# Fitting a nanobody to a DUF1654 domain-containing protein

The site on this DUF1654 domain-containing protein poses a problem of mixed chemistry. Its largely helical surface combines acidic and amide side chains, which are costly to bury without polar partners, with hydrophobic ones that favor being covered.

Target sequence: MAASNSVTAKTIGTYELMGLRIQKIVNSHAAQKTRCAIVSKGVNELDEDWSQLLSDLEETDGVKVALTETGAAKITWQSPD

Starting nanobody sequence: EVQLVESGGGLVQPGGSLRLSCAASGFTSGKAAMSWVRQAPGKGLEWIGRIYSSGSTGYNPSLKSLVTISRDNSKNTLYLQMNSLRAEDTATYYCARRRASDGWLGTIWGQGTTVTVSS

The predicted pose of the binder on its target:
Amino acid sequence: MAASNSVTAKTIGTYELMGLRIQKIVNSHAAQKTRCAIVSKGVNELDEDWSQLLSDLEETDGVKVALTETGAAKITWQSPD
Amino acid sequence: EVQLVESGGGLVQPGGSLRLSCAASGFTSGKAAMSWVRQAPGKGLEWIGRIYSSGSTGYNPSLKSLVTISRDNSKNTLYLQMNSLRAEDTATYYCARRRASDGWLGTIWGQGTTVTVSS
Repeated sequence: MAASNSVTAKTIGTYELMGLRIQKIVNSHAAQKTRCAIVSKGVNELDEDWSQLLSDLEETDGVKVALTETGAAKITWQSPD
Repeated sequence: EVQLVESGGGLVQPGGSLRLSCAASGFTSGKAAMSWVRQAPGKGLEWIGRIYSSGSTGYNPSLKSLVTISRDNSKNTLYLQMNSLRAEDTATYYCARRRASDGWLGTIWGQGTTVTVSS
């Protein structure tokens, strides 16, 4: 797994791990083509991290987050124009 | 113009203490998770810890006895208190947050502040 991309890789926090997972989805070819990703909290991920991550994304210029009835998040990004 | 500016680094003796600051602008840092990371000369990045918007913290277990992260929301500033410093703590220290930019989700870093622990 990618934890060893650096010779000196160190412990990473749960919020940061979730962030990397979501980053891979958002930055994927498929998501970049549509400027949209639909993501869910993993069963082993913390509610606190999920809530914080969605809040952090909503504060970012050009990013919108919309929750579905099932709790998935639809993340879209585009210029503020 | 989201910016993170670290300060407070310098030369400190072994066993000493130092408080680093990270001044945030262009966003309300108290509403974001904020992280501290460091890079020793010739080494990779090492995660130090994170503070949530709630004020809760999480730390790298190998560093948790040495560091404390806090925040002053009235100054939009994040702090890293370091105690019992050793030569191995010599590094450039960065604060960071996750941010989408130009269609990519990534991490925003400050310029860093350098701490040298030397007798």

All structures and binding outcomes here are computed predictions, and none is a measurement. Numbering runs sequentially along each chain and follows no antibody scheme.

At the start, the binder's framework meets target Glu16, while CDR1 and CDR2 gather around target Tyr15 and Gln52. CDR3 lies along the target helix bearing Gln23 and Asn27. Each step makes one change to the best design so far.

## Step 1: Y52W

Q: Does the Y52W variant outperform the starting design at binding?

A: No, it is predicted to underperform badly. In CDR2, binder Tyr52 rests against target Glu48, Asp49 and Gln52 and hydrogen-bonds to Asp49. With tryptophan, the binder cannot be placed reliably, so there are no new contacts to compare. The double ring may be too bulky.

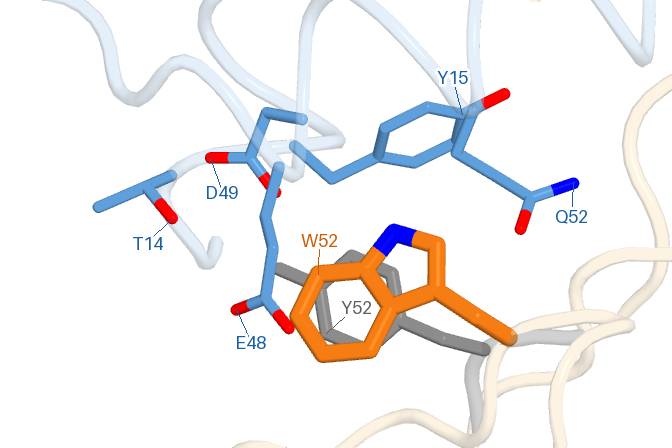
Y52W, with the old side chain gray, the new one orange and target residues including Tyr15, Asp49 and Gln52 blue. Only one of the repeated predictions is pictured each time, with dashes for its possible hydrogen bonds; the discussion ignores those that don't recur across predictions.

## Step 2: A32V

Q: Would the binder bind better or worse after A32V?

A: Neither, predicted binding is similar. In CDR1, binder Ala32 only grazes target Gln52, Asp56 and Glu59. Valine reaches the two acids, but a hydrocarbon probably offers them little. Alanine stays.

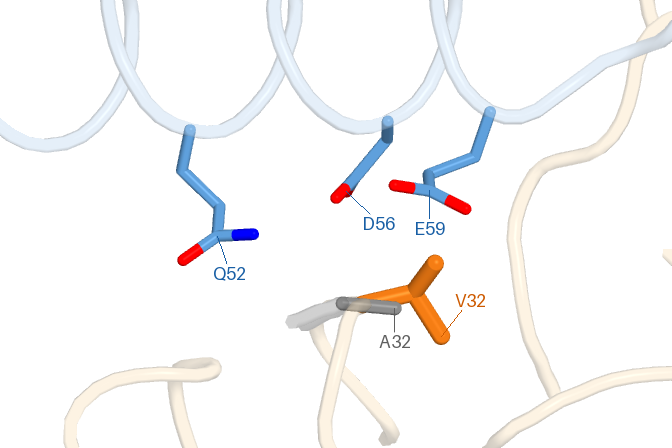
A32V beside target Gln52, Asp56 and Glu59.

## Step 3: W104R

Q: Does W104R make this nanobody a better binder?

A: Yes, it is predicted to. In CDR3, binder Trp104 leans on target Asn27. Arginine keeps that contact, hydrogen-bonds to the same residue's backbone and reaches target Gln32. A flexible hydrogen-bond donor plausibly suits this polar patch better than a large ring. W104R is carried forward.

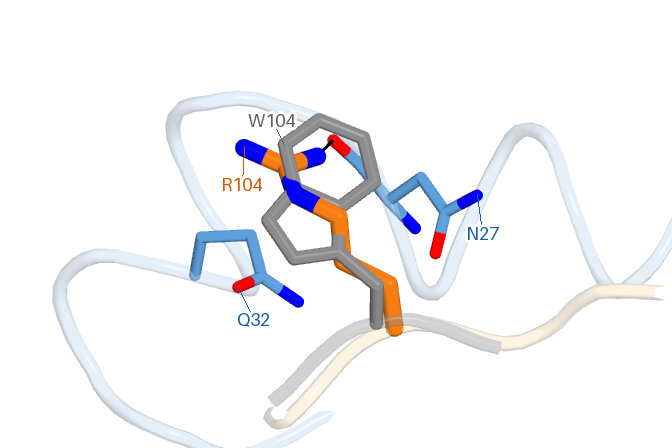
W104R beside target Asn27 and Gln32.

## Step 4: Y52Q

Q: If the binder carried Y52Q, would its binding get stronger?

A: No, it is expected to weaken instead. Glutamine preserves the hydrogen bond to target Asp49, and binder Ser54 gains one to target Glu48, but the packing against Asp49 goes. Hydrogen bonds apparently cannot replace the ring's flat surface, and tyrosine stays.

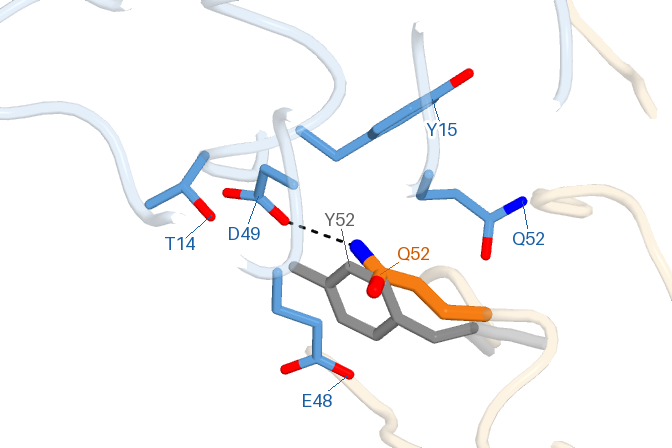
Y52Q among target Tyr15, Glu48, Asp49 and Gln52.

## Step 5: R98L

Q: How would binding shift if the binder took on R98L?

A: It would strengthen, by prediction. In CDR3, binder Arg98 lies over target Gly19 and hydrogen-bonds to target Gln23. Leucine gives up that bond, still covers Gly19 and adds target Leu53. Glycine leaves a shallow, nonpolar spot on a helix, which may favor a compact hydrophobic partner over a charged one. R98L joins W104R.

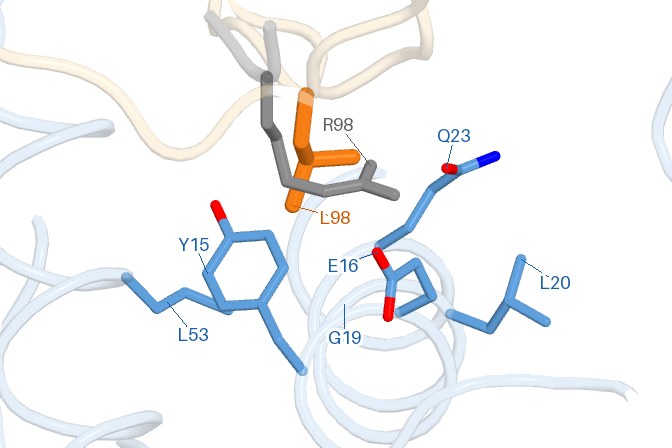
R98L near target Gly19, Gln23 and Leu53.

## Step 6: A33H

Q: What is the binding consequence of A33H?

A: Essentially unaltered binding is predicted. Like binder Ala33 in CDR1, histidine sits against target Tyr15 and Gln52. Its backbone also bonds to target Asp56, and binder Leu98 reaches Tyr15. However, binder Arg50 loses its contacts with target Tyr15 and Glu16, including a salt bridge. Gains and losses may cancel, and alanine stays.

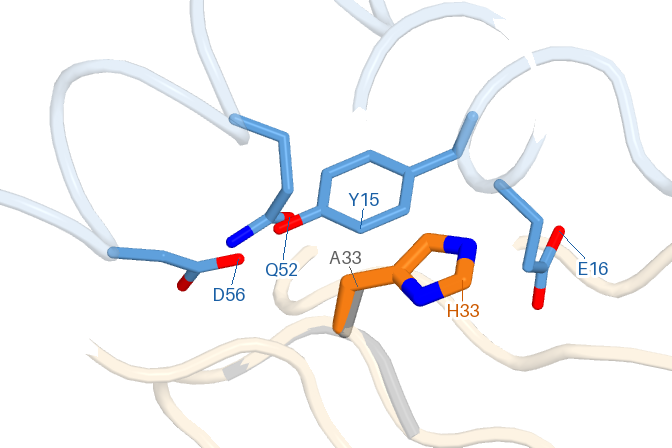
A33H among target Tyr15, Glu16, Gln52 and Asp56.

## Step 7: A32S

Q: Does the A32S variant outperform the best design so far?

A: No, it underperforms in predicted binding and is dropped. Serine, like alanine, only brushes target Gln52 and Asp56, while binder Leu98 loses contact with target Gly19. These small differences do not clearly explain the decline.

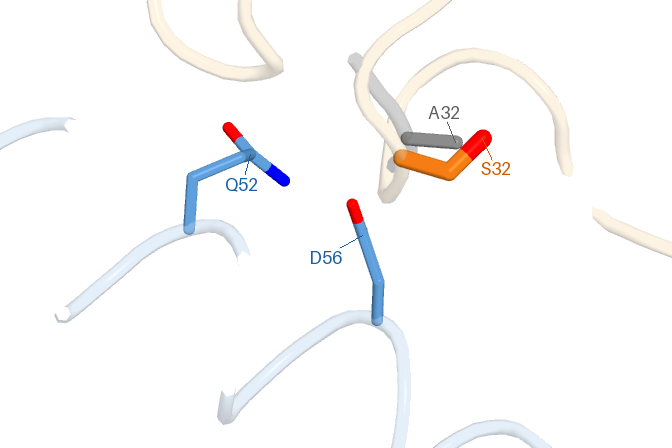
A32S beside target Gln52 and Asp56.

## Step 8: Y52H

Q: Would the binder bind better or worse after Y52H?

A: Neither, it is expected to be similar. Histidine keeps tyrosine's contacts, including the hydrogen bond to target Asp49, and adds target Tyr15. Binder Ser56 gains a bond to target Glu48, while binder Arg50 loses target Tyr15 and its salt bridge to Glu16. Another single ring seems adequate, but tyrosine stays.

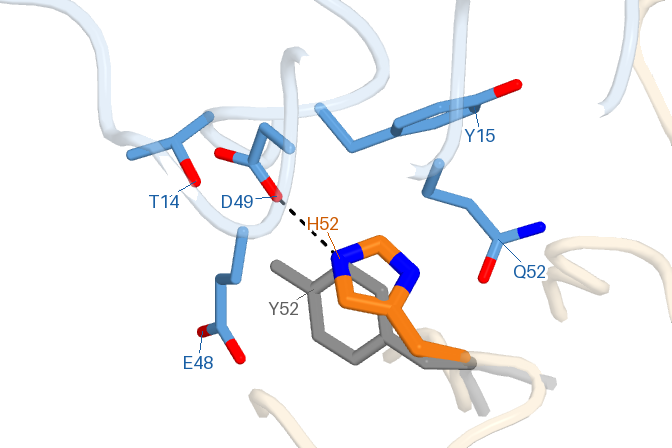
Y52H among target Tyr15, Glu48, Asp49 and Gln52.

## Step 9: K31F

Q: Does K31F make this nanobody a better binder?

A: No, a far worse one by prediction. The backbone of binder Lys31, in CDR1, hydrogen-bonds to target Gln52. Phenylalanine loses that bond and hardly engages target Gln52, Asp56 or Glu59. Elsewhere, binder Leu98 gains target Gln23, and binder Arg50 loses packing with target Glu16. An oily ring probably suits these acidic surroundings less than a positive charge does, and lysine stays.

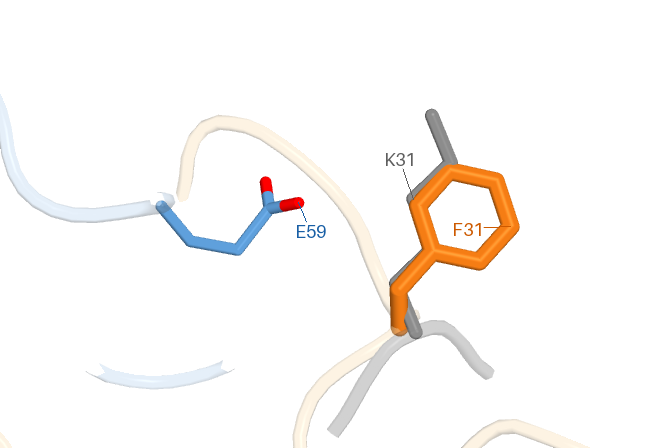
K31F beside target Glu59.

## Step 10: A100M

Q: If the binder carried A100M, would its binding get stronger?

A: Yes, modelled binding gets stronger. In CDR3, binder Ala100 offers a backbone hydrogen bond to target Thr60. Methionine keeps it and nestles among target Val26, Leu57, Thr60, Val63 and Trp77. Its long, flexible side chain appears to fill a hydrophobic pocket beyond alanine's reach. A100M joins R98L/W104R.

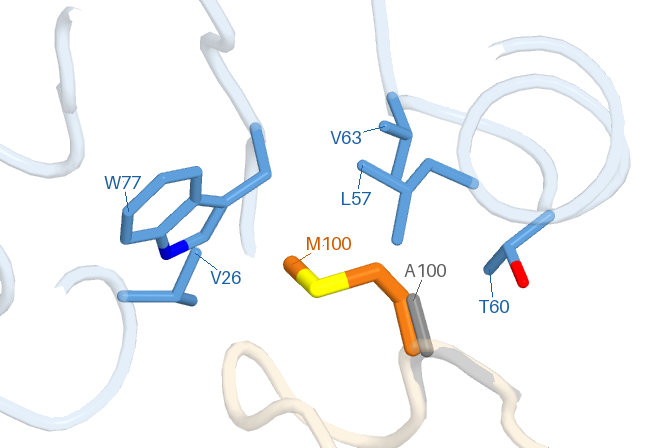
A100M among target Val26, Leu57, Thr60, Val63 and Trp77.

## Step 11: R104W

Q: How would binding shift if the binder took on R104W?

A: It is predicted to weaken. Binder Arg104 now contacts only target Asn27, whereas tryptophan also touches target Gln32. Binder Asn60 gains target Thr11, but binder Met100 loses target Leu57. The contacts give no clear cause, though the result agrees with step 3. Arginine stays.

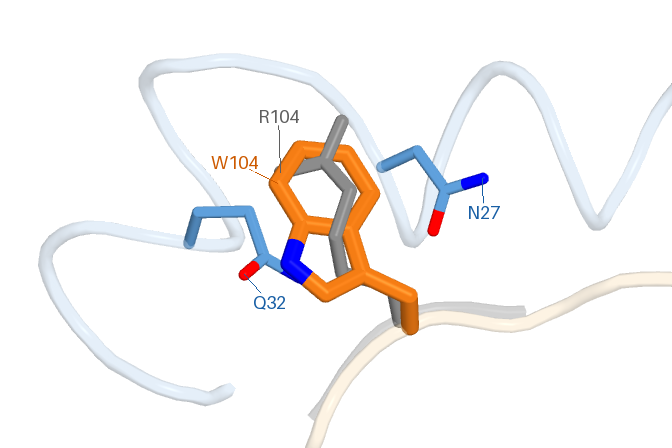
R104W beside target Asn27 and Gln32.

## Step 12: A32S

Q: What is the binding consequence of A32S with binder Met100 present?

A: Predicted binding is about unaltered. Serine again only skims target Gln52 and Asp56, while binder Leu98 picks up target Leu53 and binder Asp102 meets target Pro80. The penalty in step 7 may depend on context, but serine helps in neither design and is not kept.

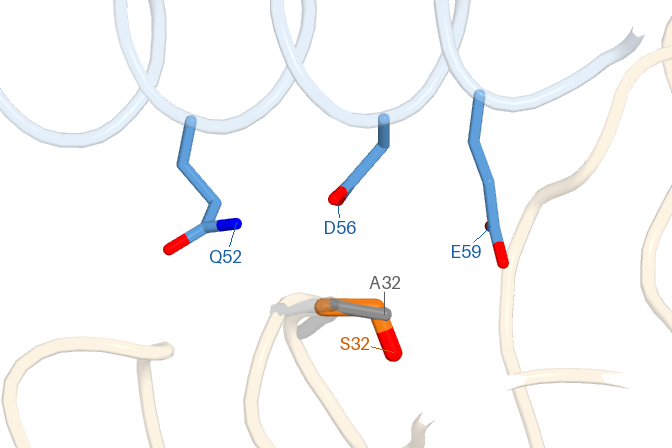
A32S beside target Gln52, Asp56 and Glu59.

## Step 13: Y52S

Q: Does the Y52S variant outperform the best design so far?

A: No, its computed binding is far worse. Serine loses target Glu48 and Asp49 and scarcely reaches target Gln52, and the binder shifts position. Binder Arg104 gains a bond to the target Asn27 backbone, but binder Leu98 leaves target Gly19, and binder Met100 loses target Leu57 and its bond to target Thr60. The ring, which is retained, may help position the whole interface.

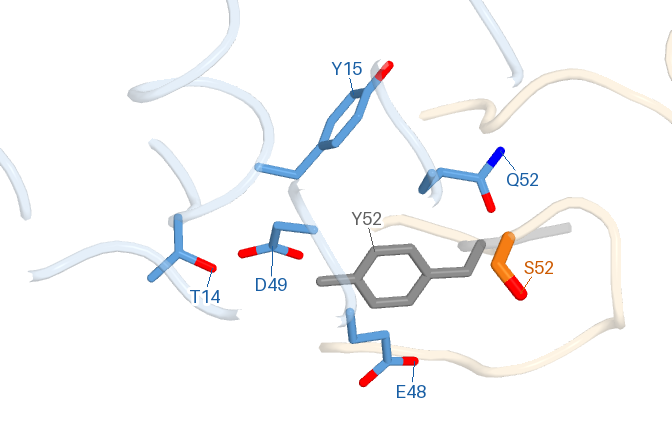
Y52S near target Tyr15, Glu48, Asp49 and Gln52.

## Step 14: Y52F

Q: Would the binder bind better or worse after Y52F?

A: Neither, modelled binding is similar. Phenylalanine cannot hydrogen-bond to target Asp49, yet keeps tyrosine's packing and adds target Tyr15. Binder Ser56 and Arg50 respond as in step 8. Since glutamine keeps the bond and fares worse, the ring appears to matter more than the hydroxyl. Tyrosine stays.

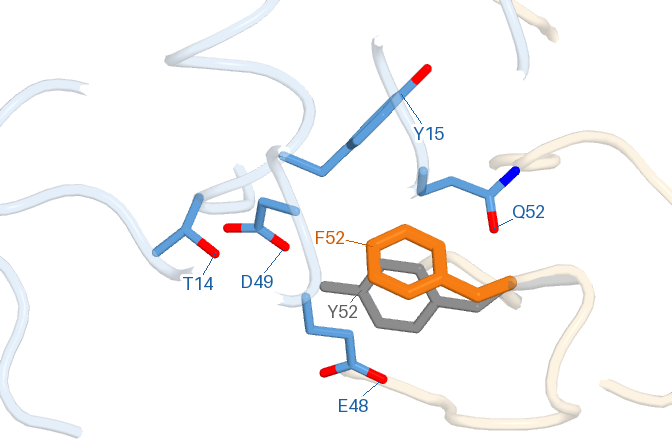
Y52F among target Tyr15, Glu48, Asp49 and Gln52.

## Step 15: A32N

Q: Does A32N make this nanobody a better binder?

A: No, it is predicted to be much the same. Asparagine turns alanine's glancing contact with target Asp56 into packing and a hydrogen bond. That bond may only repay the cost of stripping water from both groups. Alanine stays.

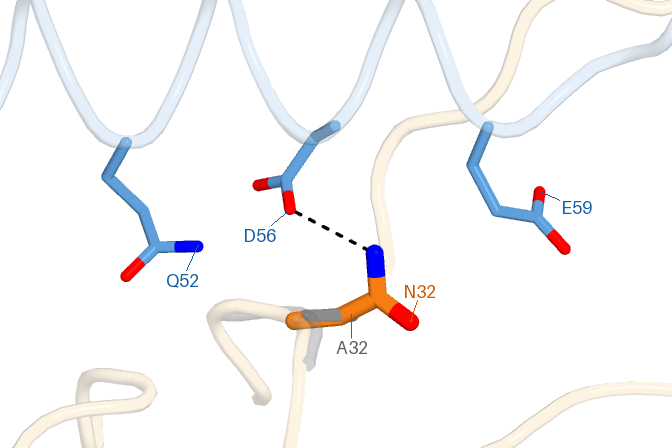
A32N beside target Gln52, Asp56 and Glu59.

## Step 16: S53N

Q: If the binder carried S53N, would its binding get stronger?

A: No, predicted binding stays about the same. In CDR2, binder Ser53 hydrogen-bonds to target Gln52 through both backbone and side chain. Asparagine keeps the backbone bond and trades the other for packing, while binder Trp47 gains target Thr11. The exchange seems even, and serine stays.

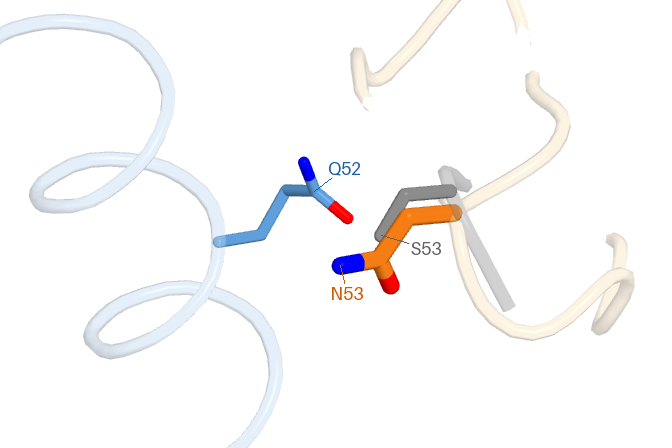
S53N beside target Gln52.

## R98L/A100M/W104R and what the target wants

The best design overall carries R98L/A100M/W104R, all in CDR3. It is predicted to bind far better than the start, with a confidently modelled interface.

Final sequence: EVQLVESGGGLVQPGGSLRLSCAASGFTSGKAAMSWVRQAPGKGLEWIGRIYSSGSTGYNPSLKSLVTISRDNSKNTLYLQMNSLRAEDTATYYCARLRMSDGRLGTIWGQGTTVTVSS

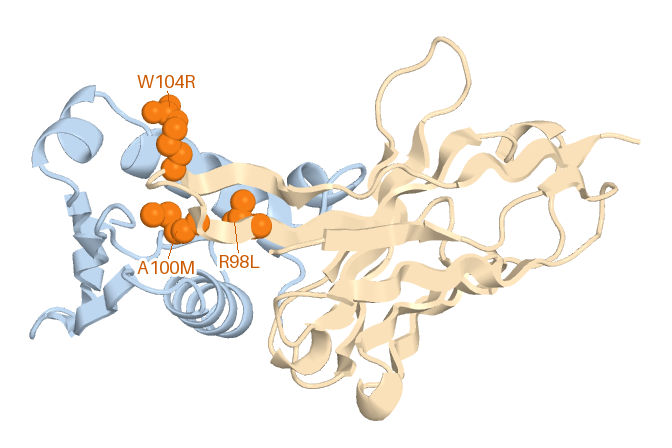
The final complex, with the target pale blue, the binder pale orange and the R98L/A100M/W104R side chains as orange spheres.

The predictions favor a CDR3 with hydrophobic side chains where the target is nonpolar: leucine at 98 over target Gly19, and methionine at 100 against target Val26, Leu57, Val63 and Trp77. At binder position 104, beside target Asn27, they prefer arginine to tryptophan.

They also favor a single aromatic ring at binder position 52 (tyrosine, phenylalanine or histidine) and keeping binder Lys31. Binder Ser35, Trp47 and Arg50 surround target Glu16, and binder Arg97, Gly103 and Leu105 add further contacts, though no step changes these residues.

The changes to avoid are tryptophan, serine or glutamine at binder position 52 and phenylalanine at 31. Those tried at 32, 33 and 53 bring no predicted gain, even when they add a hydrogen bond.